Q: Which surface of the target does this nanobody cover?

A: A mostly helical face of a RelE/ParE family toxin from a type II toxin-antitoxin system of Burkholderiales, where hydrophobic side chains lie among arginines and other polar residues. All structures and binding outcomes here are computed, and none is measured.

Q: The target sequence is: MTLPANARIQAAQSFVRSVRTVLEFLHRQDGVSAVRRYAVLLAQLNEARELLRGNPAAGRPARFLQAHSVQGRVLAERAAAFAAAHGVPHLRELVLKPYVLLYAHGDDLVLLLALKHERQLVFDLA

The starting binder is: QVQLQESGGGLVQAGGSLRLSCTTSGRALFTIAYSWFRQAPGEEREFVGAINVVLWKTYYADSVKGRFTISRDNAKNTFYLQMNSLKTEDTAVYYCAAGDGDDPRRRSDYDYWGQGTQVTVSS

The two are predicted to dock like this:
Amino acid sequence: MTLPANARIQAAQSFVRSVRTVLEFLHRQDGVSAVRRYAVLLAQLNEARELLRGNPAAGRPARFLQAHSVQGRVLAERAAAFAAAHGVPHLRELVLKPYVLLYAHGDDLVLLLALKHERQLVFDLA
Amino acid sequence: QVQLQESGGGLVQAGGSLRLSCTTSGRALFTIAYSWFRQAPGEEREFVGAINVVLWKTYYADSVKGRFTISRDNAKNTFYLQMNSLKTEDTAVYYCAAGDGDDPRRRSDYDYWGQGTQVTVSS
């Protein structure tokens, strides 16, 4: 059996949009500590990229798929269908405190989907 | 105040090399795309290269591809343009820019701009 050398990392528009949202929030909260928090986030994203290139399954199964509301389950089913249709059927989360990274993967492709603060209930996947 | 400041410009002979730096501060730090544009006298500002630090991608104008390299040191909040094999047609004022836009090549997608540094390539 041959292990994959490295998975490809791609990002959906929803991921880029969610990072921009985080940056807006940081800018509005506190200028001095916000600069440090952004630098830390970039370092965390770089580390996550390297981890997922070597092990796409490193994250935990996505917790939002266990939603209890009707609307939450509809969103989870739509996200799963989207992932399967794109050949990246495994949805997972990676904790980048205080954020959570949602991504989907197959064997050799990782698609970054969204980033949210751990206290937010829902990822923005639109 | 100044949120992007270029340095490293100057006079260099054709075939030579030069490294430009752009130090970011303030609101410009909270962006994901960093770029260089240049403007020769009487011409419009044109795209040179960009880096997106979230997508880990670099982009170059065809005229500089293979000769110029853009990079960023996130710990120093500084990004660079390494210019090799310089030609007289590279003579221009070089501007650094930062923004969040979807198109790394589009001027209007950058909200923050430096004041420019002159690069002059003599034959």

Numbering is sequential along each chain and follows no antibody scheme. Each candidate is made from, and compared with, the best design so far, the incumbent. What does Gly101→Tyr in the binder's CDR3 do?

A: It comes out behind in the prediction. Glycine only grazes target Arg20, and tyrosine does no more. The loop may need glycine's flexibility, but the contacts don't settle that.

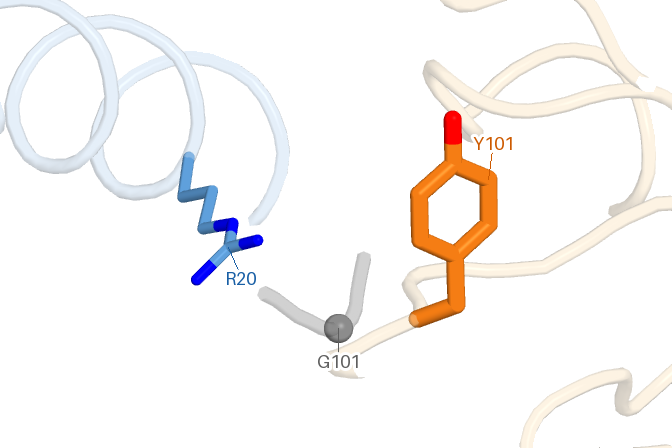
Gly101→Tyr beside target Arg20, with the old side chain gray, the new one orange and target residues blue. Here and below, any dashes link polar atoms that lie close in one sampled model; the text goes by what most predictions agree on, which may be fewer bonds.

Q: And Asp100→Asn, next door?

A: This is computed to be favorable, and the candidate becomes the incumbent. The backbone hydrogen bond to target Arg20 stays, while packing against that arginine drops away. Those contacts don't explain why removing a negative charge near an arginine should help.

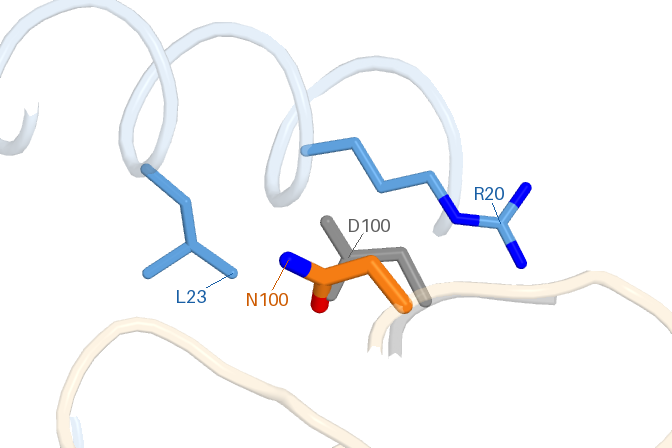
Asp100→Asn with target Arg20 and Leu23.

Q: What about Trp56→Asp in CDR2?

A: That is a far poorer predicted binder. Tryptophan lies against target Leu45, Arg49 and Leu112 and hydrogen-bonds to Asn46. With aspartate, the binder cannot be placed reliably. A small carboxylate presumably cannot replace a broad ring on this largely nonpolar patch, even with an arginine nearby.

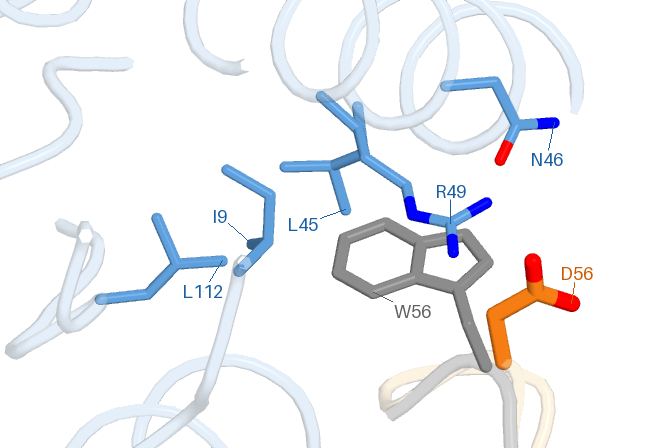
Trp56→Asp laid onto the earlier design's pose, with target Ile9, Leu45, Asn46, Arg49 and Leu112.

Q: How does Ala33→Val in CDR1 fare?

A: It is predicted to be harmful. Neither side chain keeps a steady contact with the target, and binder Ile32 even gains packing against target Leu23. The cause may lie within the nanobody, where a branched side chain could fit less well.

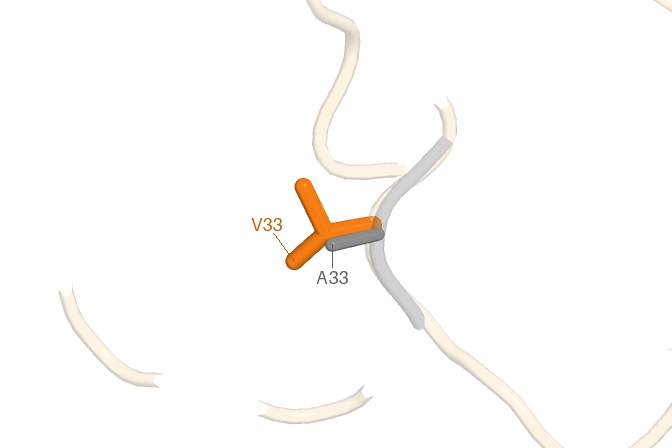
Ala33→Val, with no target residue close enough to be drawn.

Q: Suppose Phe30→Leu and Thr31→Ser in CDR1 come with Lys57→Thr in CDR2?

A: The candidate comes out ahead in the prediction, and all three mutations are carried forward. Leucine keeps phenylalanine's contacts with target Leu26, His27, Ala34, Val35 and Tyr38, adding Leu23 and a backbone hydrogen bond to His27. Serine retains the backbone hydrogen bond to target Tyr38, and position 57 has no lasting contact either way.

Binder Arg27 also gains hydrogen bonds to the target backbone at His27 and Gln29, and binder Ile32 reaches target Val19. CDR1 may be seating more closely, though no single mutation can take the credit.

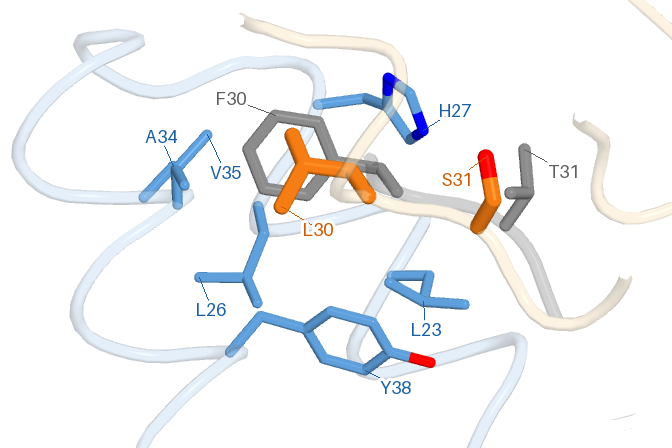
Phe30→Leu and Thr31→Ser with target Leu23, Leu26, His27, Ala34, Val35 and Tyr38.

Q: What of Gly26→Trp, Val54→Glu and Gly101→Glu, one in each CDR?

A: Together they are computed to be strongly unfavorable. In the incumbent, Gly26 brushes target Val35, Val54 rests against target Phe15 and Val19, and Gly101 makes a backbone hydrogen bond to target Arg20. The candidate has no dependable bound arrangement. Burying a charge at position 54 is a plausible cause, but the three effects cannot be separated.

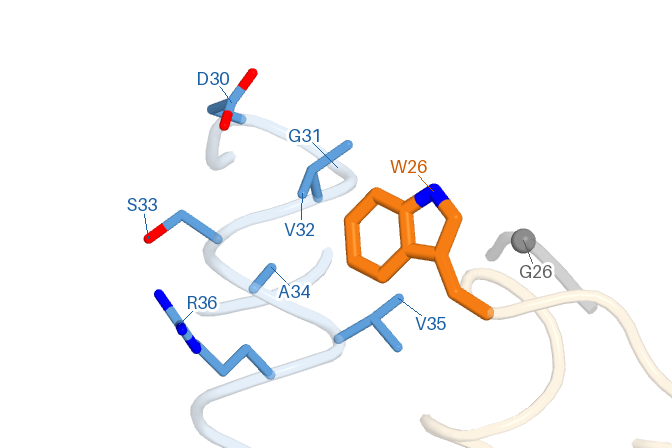
Gly26→Trp laid onto the earlier design's pose, with target residues Asp30 through Arg36.

Q: What if Ser31→Thr restores the starting residue?

A: It is predicted to be harmless but no improvement, so serine stays. Both residues bond to target Tyr38 through their backbone, which may be why the extra methyl matters little. Binder Ile32 loses packing against target Val19 and Leu23 without an evident cost.

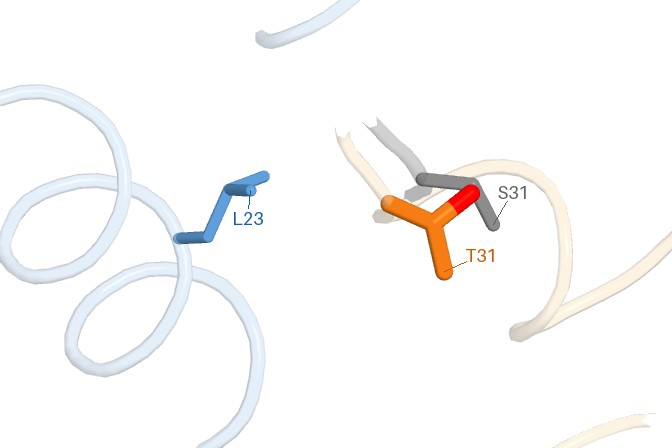
Ser31→Thr with target Leu23.

Q: And Val54→Arg on its own?

A: It falls far behind in the prediction. Valine's contacts with target Phe15 and Val19 give way to a complex with no trustworthy placement. This hydrophobic spot probably cannot accommodate a long, charged side chain.

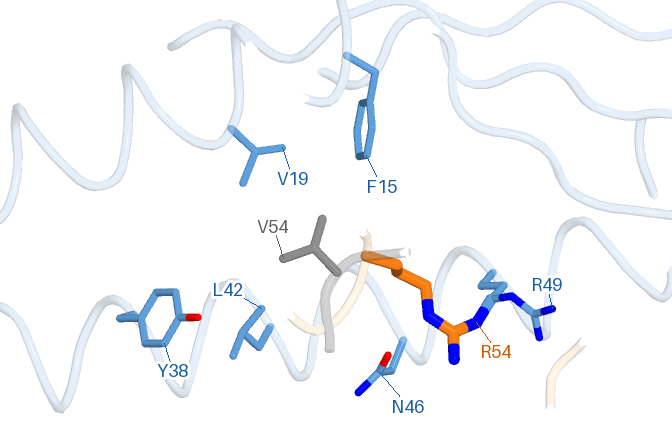
Val54→Arg with target Phe15, Val19, Tyr38, Leu42, Asn46 and Arg49.

Q: What happens with Leu55→Gly in CDR2?

A: The prediction is about level, and the incumbent stands. Leucine leans on target Val16, whereas glycine only skims target Ala11. Binder Trp56 gains target Ile9, and binder Arg27 gains a hydrogen bond to target His27. Meanwhile, binder Leu30 loses target Leu26, and binder Val54 loses target Phe15. These shifts may cancel out.

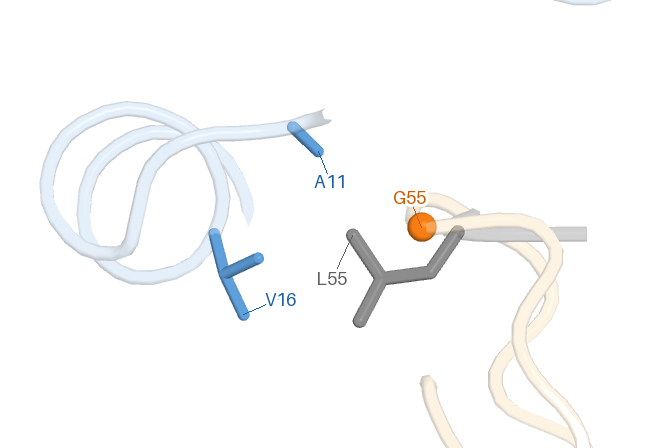
Leu55→Gly with target Ala11 and Val16.

Q: How about Arg27→His and Leu30→Asn in CDR1, plus Val53→Leu in CDR2?

A: This combination is predicted to be very harmful. The new histidine touches target His27 and Gly31 but lacks arginine's hydrogen bonds to the target backbone. Asparagine keeps target Leu23, Val35 and Tyr38 while losing Leu26, His27 and Ala34. Position 53 meets target Leu42 either way. The CDR1 losses look the likelier cause, since a polar amide is a poor substitute for leucine on a nonpolar surface, but no mutation is isolated.

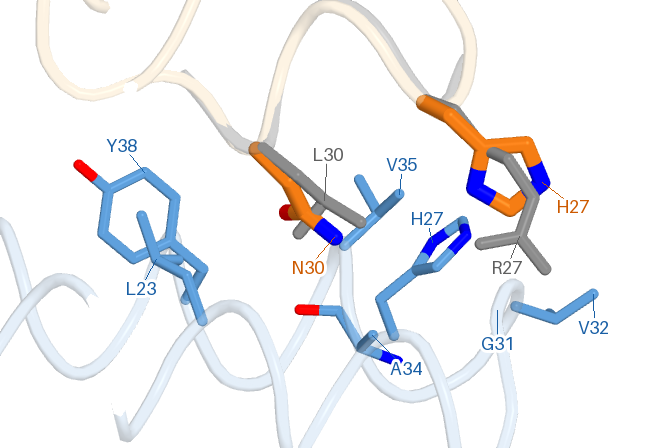
Leu30→Asn and Arg27→His with target Leu23, His27, Gly31, Ala34, Val35 and Tyr38.

Q: What does Leu55→Ala give?

A: A better predicted binder, which becomes the incumbent. Leucine's packing against target Val16 shrinks to light contact with Ala11 and Val16. Binder Ile32 now reaches target Val16, while binder Val53 leaves target Leu42. Alanine may make room for Ile32 without loosening the loop as glycine could.

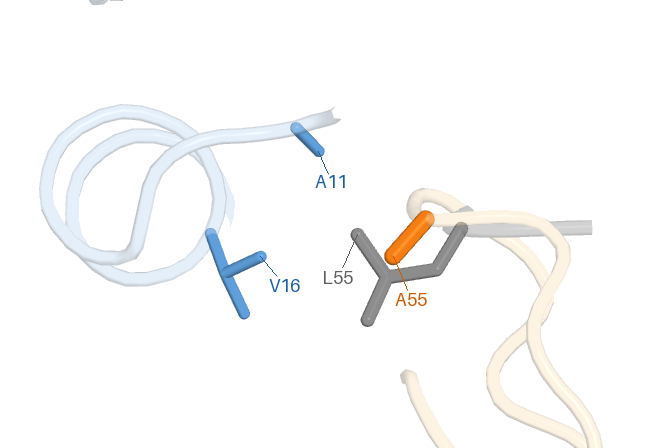
Leu55→Ala with target Ala11 and Val16.

Q: And Asp102→Pro in CDR3?

A: It is computed to be roughly neutral, so aspartate is kept. Proline scarcely reaches target Arg20, and both the salt bridge and binder Gly101's backbone hydrogen bond to that residue disappear. Perhaps these polar contacts bring little net benefit in competition with water, or a stiffer loop compensates.

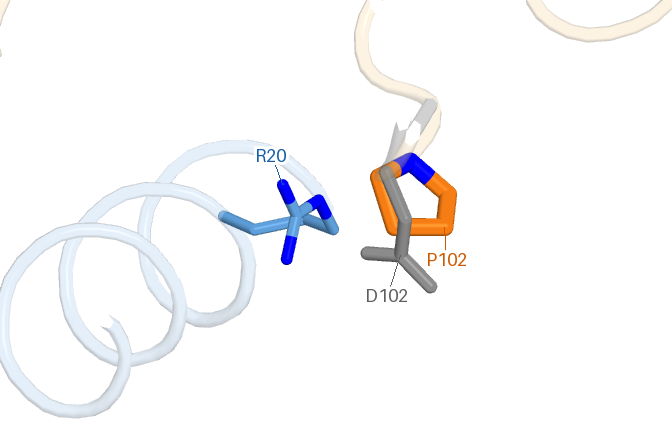
Asp102→Pro with target Arg20.

Q: How does Ile32→His in CDR1 compare?

A: It is a poorer predicted binder. Isoleucine nestles against target Val16, Val19, Arg20 and Leu23, while histidine makes only glancing contact with Val16, Arg20 and Tyr38. Binder Val53 regains target Leu42, but binder Arg27 loses its hydrogen bonds to the target backbone, and binder Leu30 loses its bond to target His27. A polar ring seems to suit this hydrophobic stretch of helix badly, unsettling the loop.

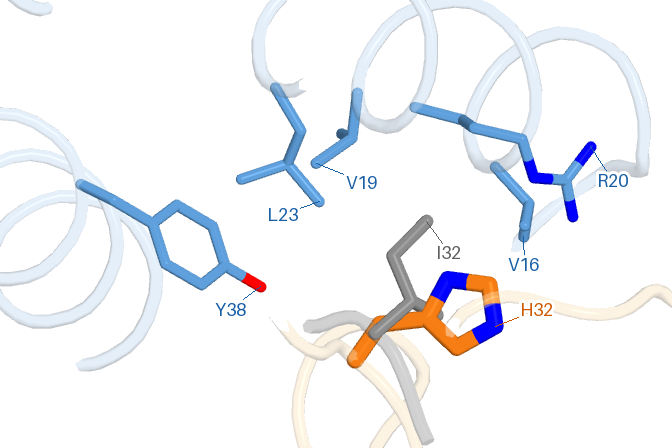
Ile32→His with target Val16, Val19, Arg20, Leu23 and Tyr38.

Q: What about Ser31→Pro, Ile32→Phe and Asp102→Thr together?

A: They come out far behind in the prediction. Proline, which has no backbone NH, loses the hydrogen bond to target Tyr38. Phenylalanine keeps isoleucine's partners. Threonine trades the salt bridge for a backbone hydrogen bond to target Gln13 and packing against Val16 and Arg17.

Binder Leu29 gains target Ala34 and Tyr38, but binder Arg27 loses its bonds to the target backbone, and binder Leu30 loses target Leu23. Proline may distort CDR1, though the other mutations could contribute.

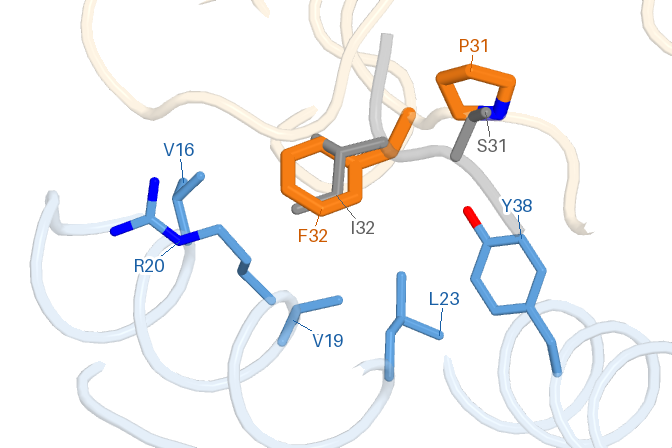
Ile32→Phe and Ser31→Pro with target Val16, Val19, Arg20, Leu23 and Tyr38.

Q: And Val54→Phe in CDR2?

A: That is computed to be highly unfavorable. In the incumbent, valine sits against target Val16 and Val19. Phenylalanine spreads across target Phe15, Val19, Leu42 and Leu45, while binder Trp56 loses target Leu45 and its hydrogen bond to Asn46. The larger ring appears to gain contacts by crowding its neighbor.

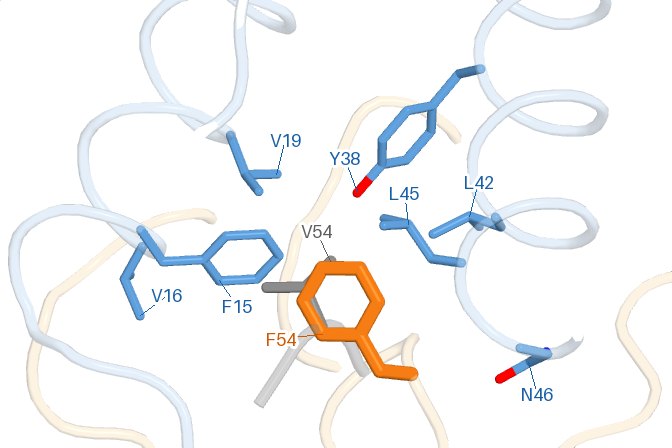
Val54→Phe with target Phe15, Val16, Val19, Tyr38, Leu42, Leu45 and Asn46.

Q: Which design is best overall?

A: The one carrying Phe30→Leu, Thr31→Ser, Leu55→Ala, Lys57→Thr and Asp100→Asn. It is a far better predicted binder than the start, with a confidently modelled interface.

Its sequence is: QVQLQESGGGLVQAGGSLRLSCTTSGRALLSIAYSWFRQAPGEEREFVGAINVVAWTTYYADSVKGRFTISRDNAKNTFYLQMNSLKTEDTAVYYCAAGNGDDPRRRSDYDYWGQGTQVTVSS

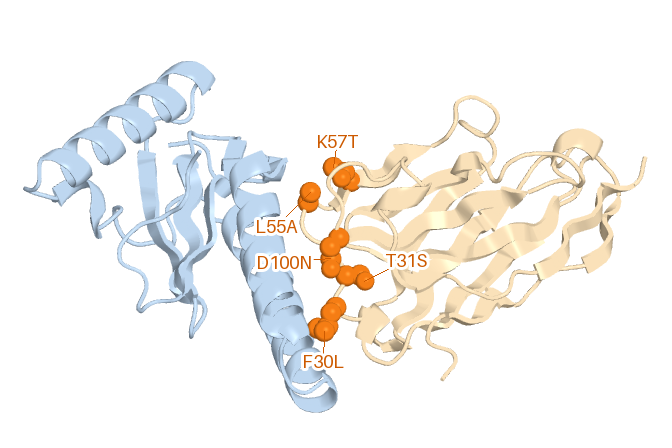
The whole final complex, with the target pale blue, the binder pale orange and side chains that differ from the start as orange spheres.

Q: So what does this target want from a binder?

A: The predictions favor well-sized hydrophobic side chains against its helices. In CDR1, that means aliphatic Leu30 and Ile32, supported by Arg27 bonding to the target backbone and by serine or threonine at 31, whose backbone bonds to target Tyr38. In CDR2, they favor compact Val54 against target Val16 and Val19, a small alanine at 55, and the broad ring of Trp56 over target Ile9, Leu45, Arg49 and Leu112. In CDR3, neutral Asn100 is preferred to aspartate and bonds to target Arg20 and His27 in the final model, while the salt bridge from binder Asp102 looks dispensable.

On the binder, the predictions argue against charge or bulk at 54, aspartate at 56, histidine at 32, valine at 33 and tyrosine at 101. Asparagine at 30 and proline at 31 are also suspect, though that evidence comes only from combined mutations.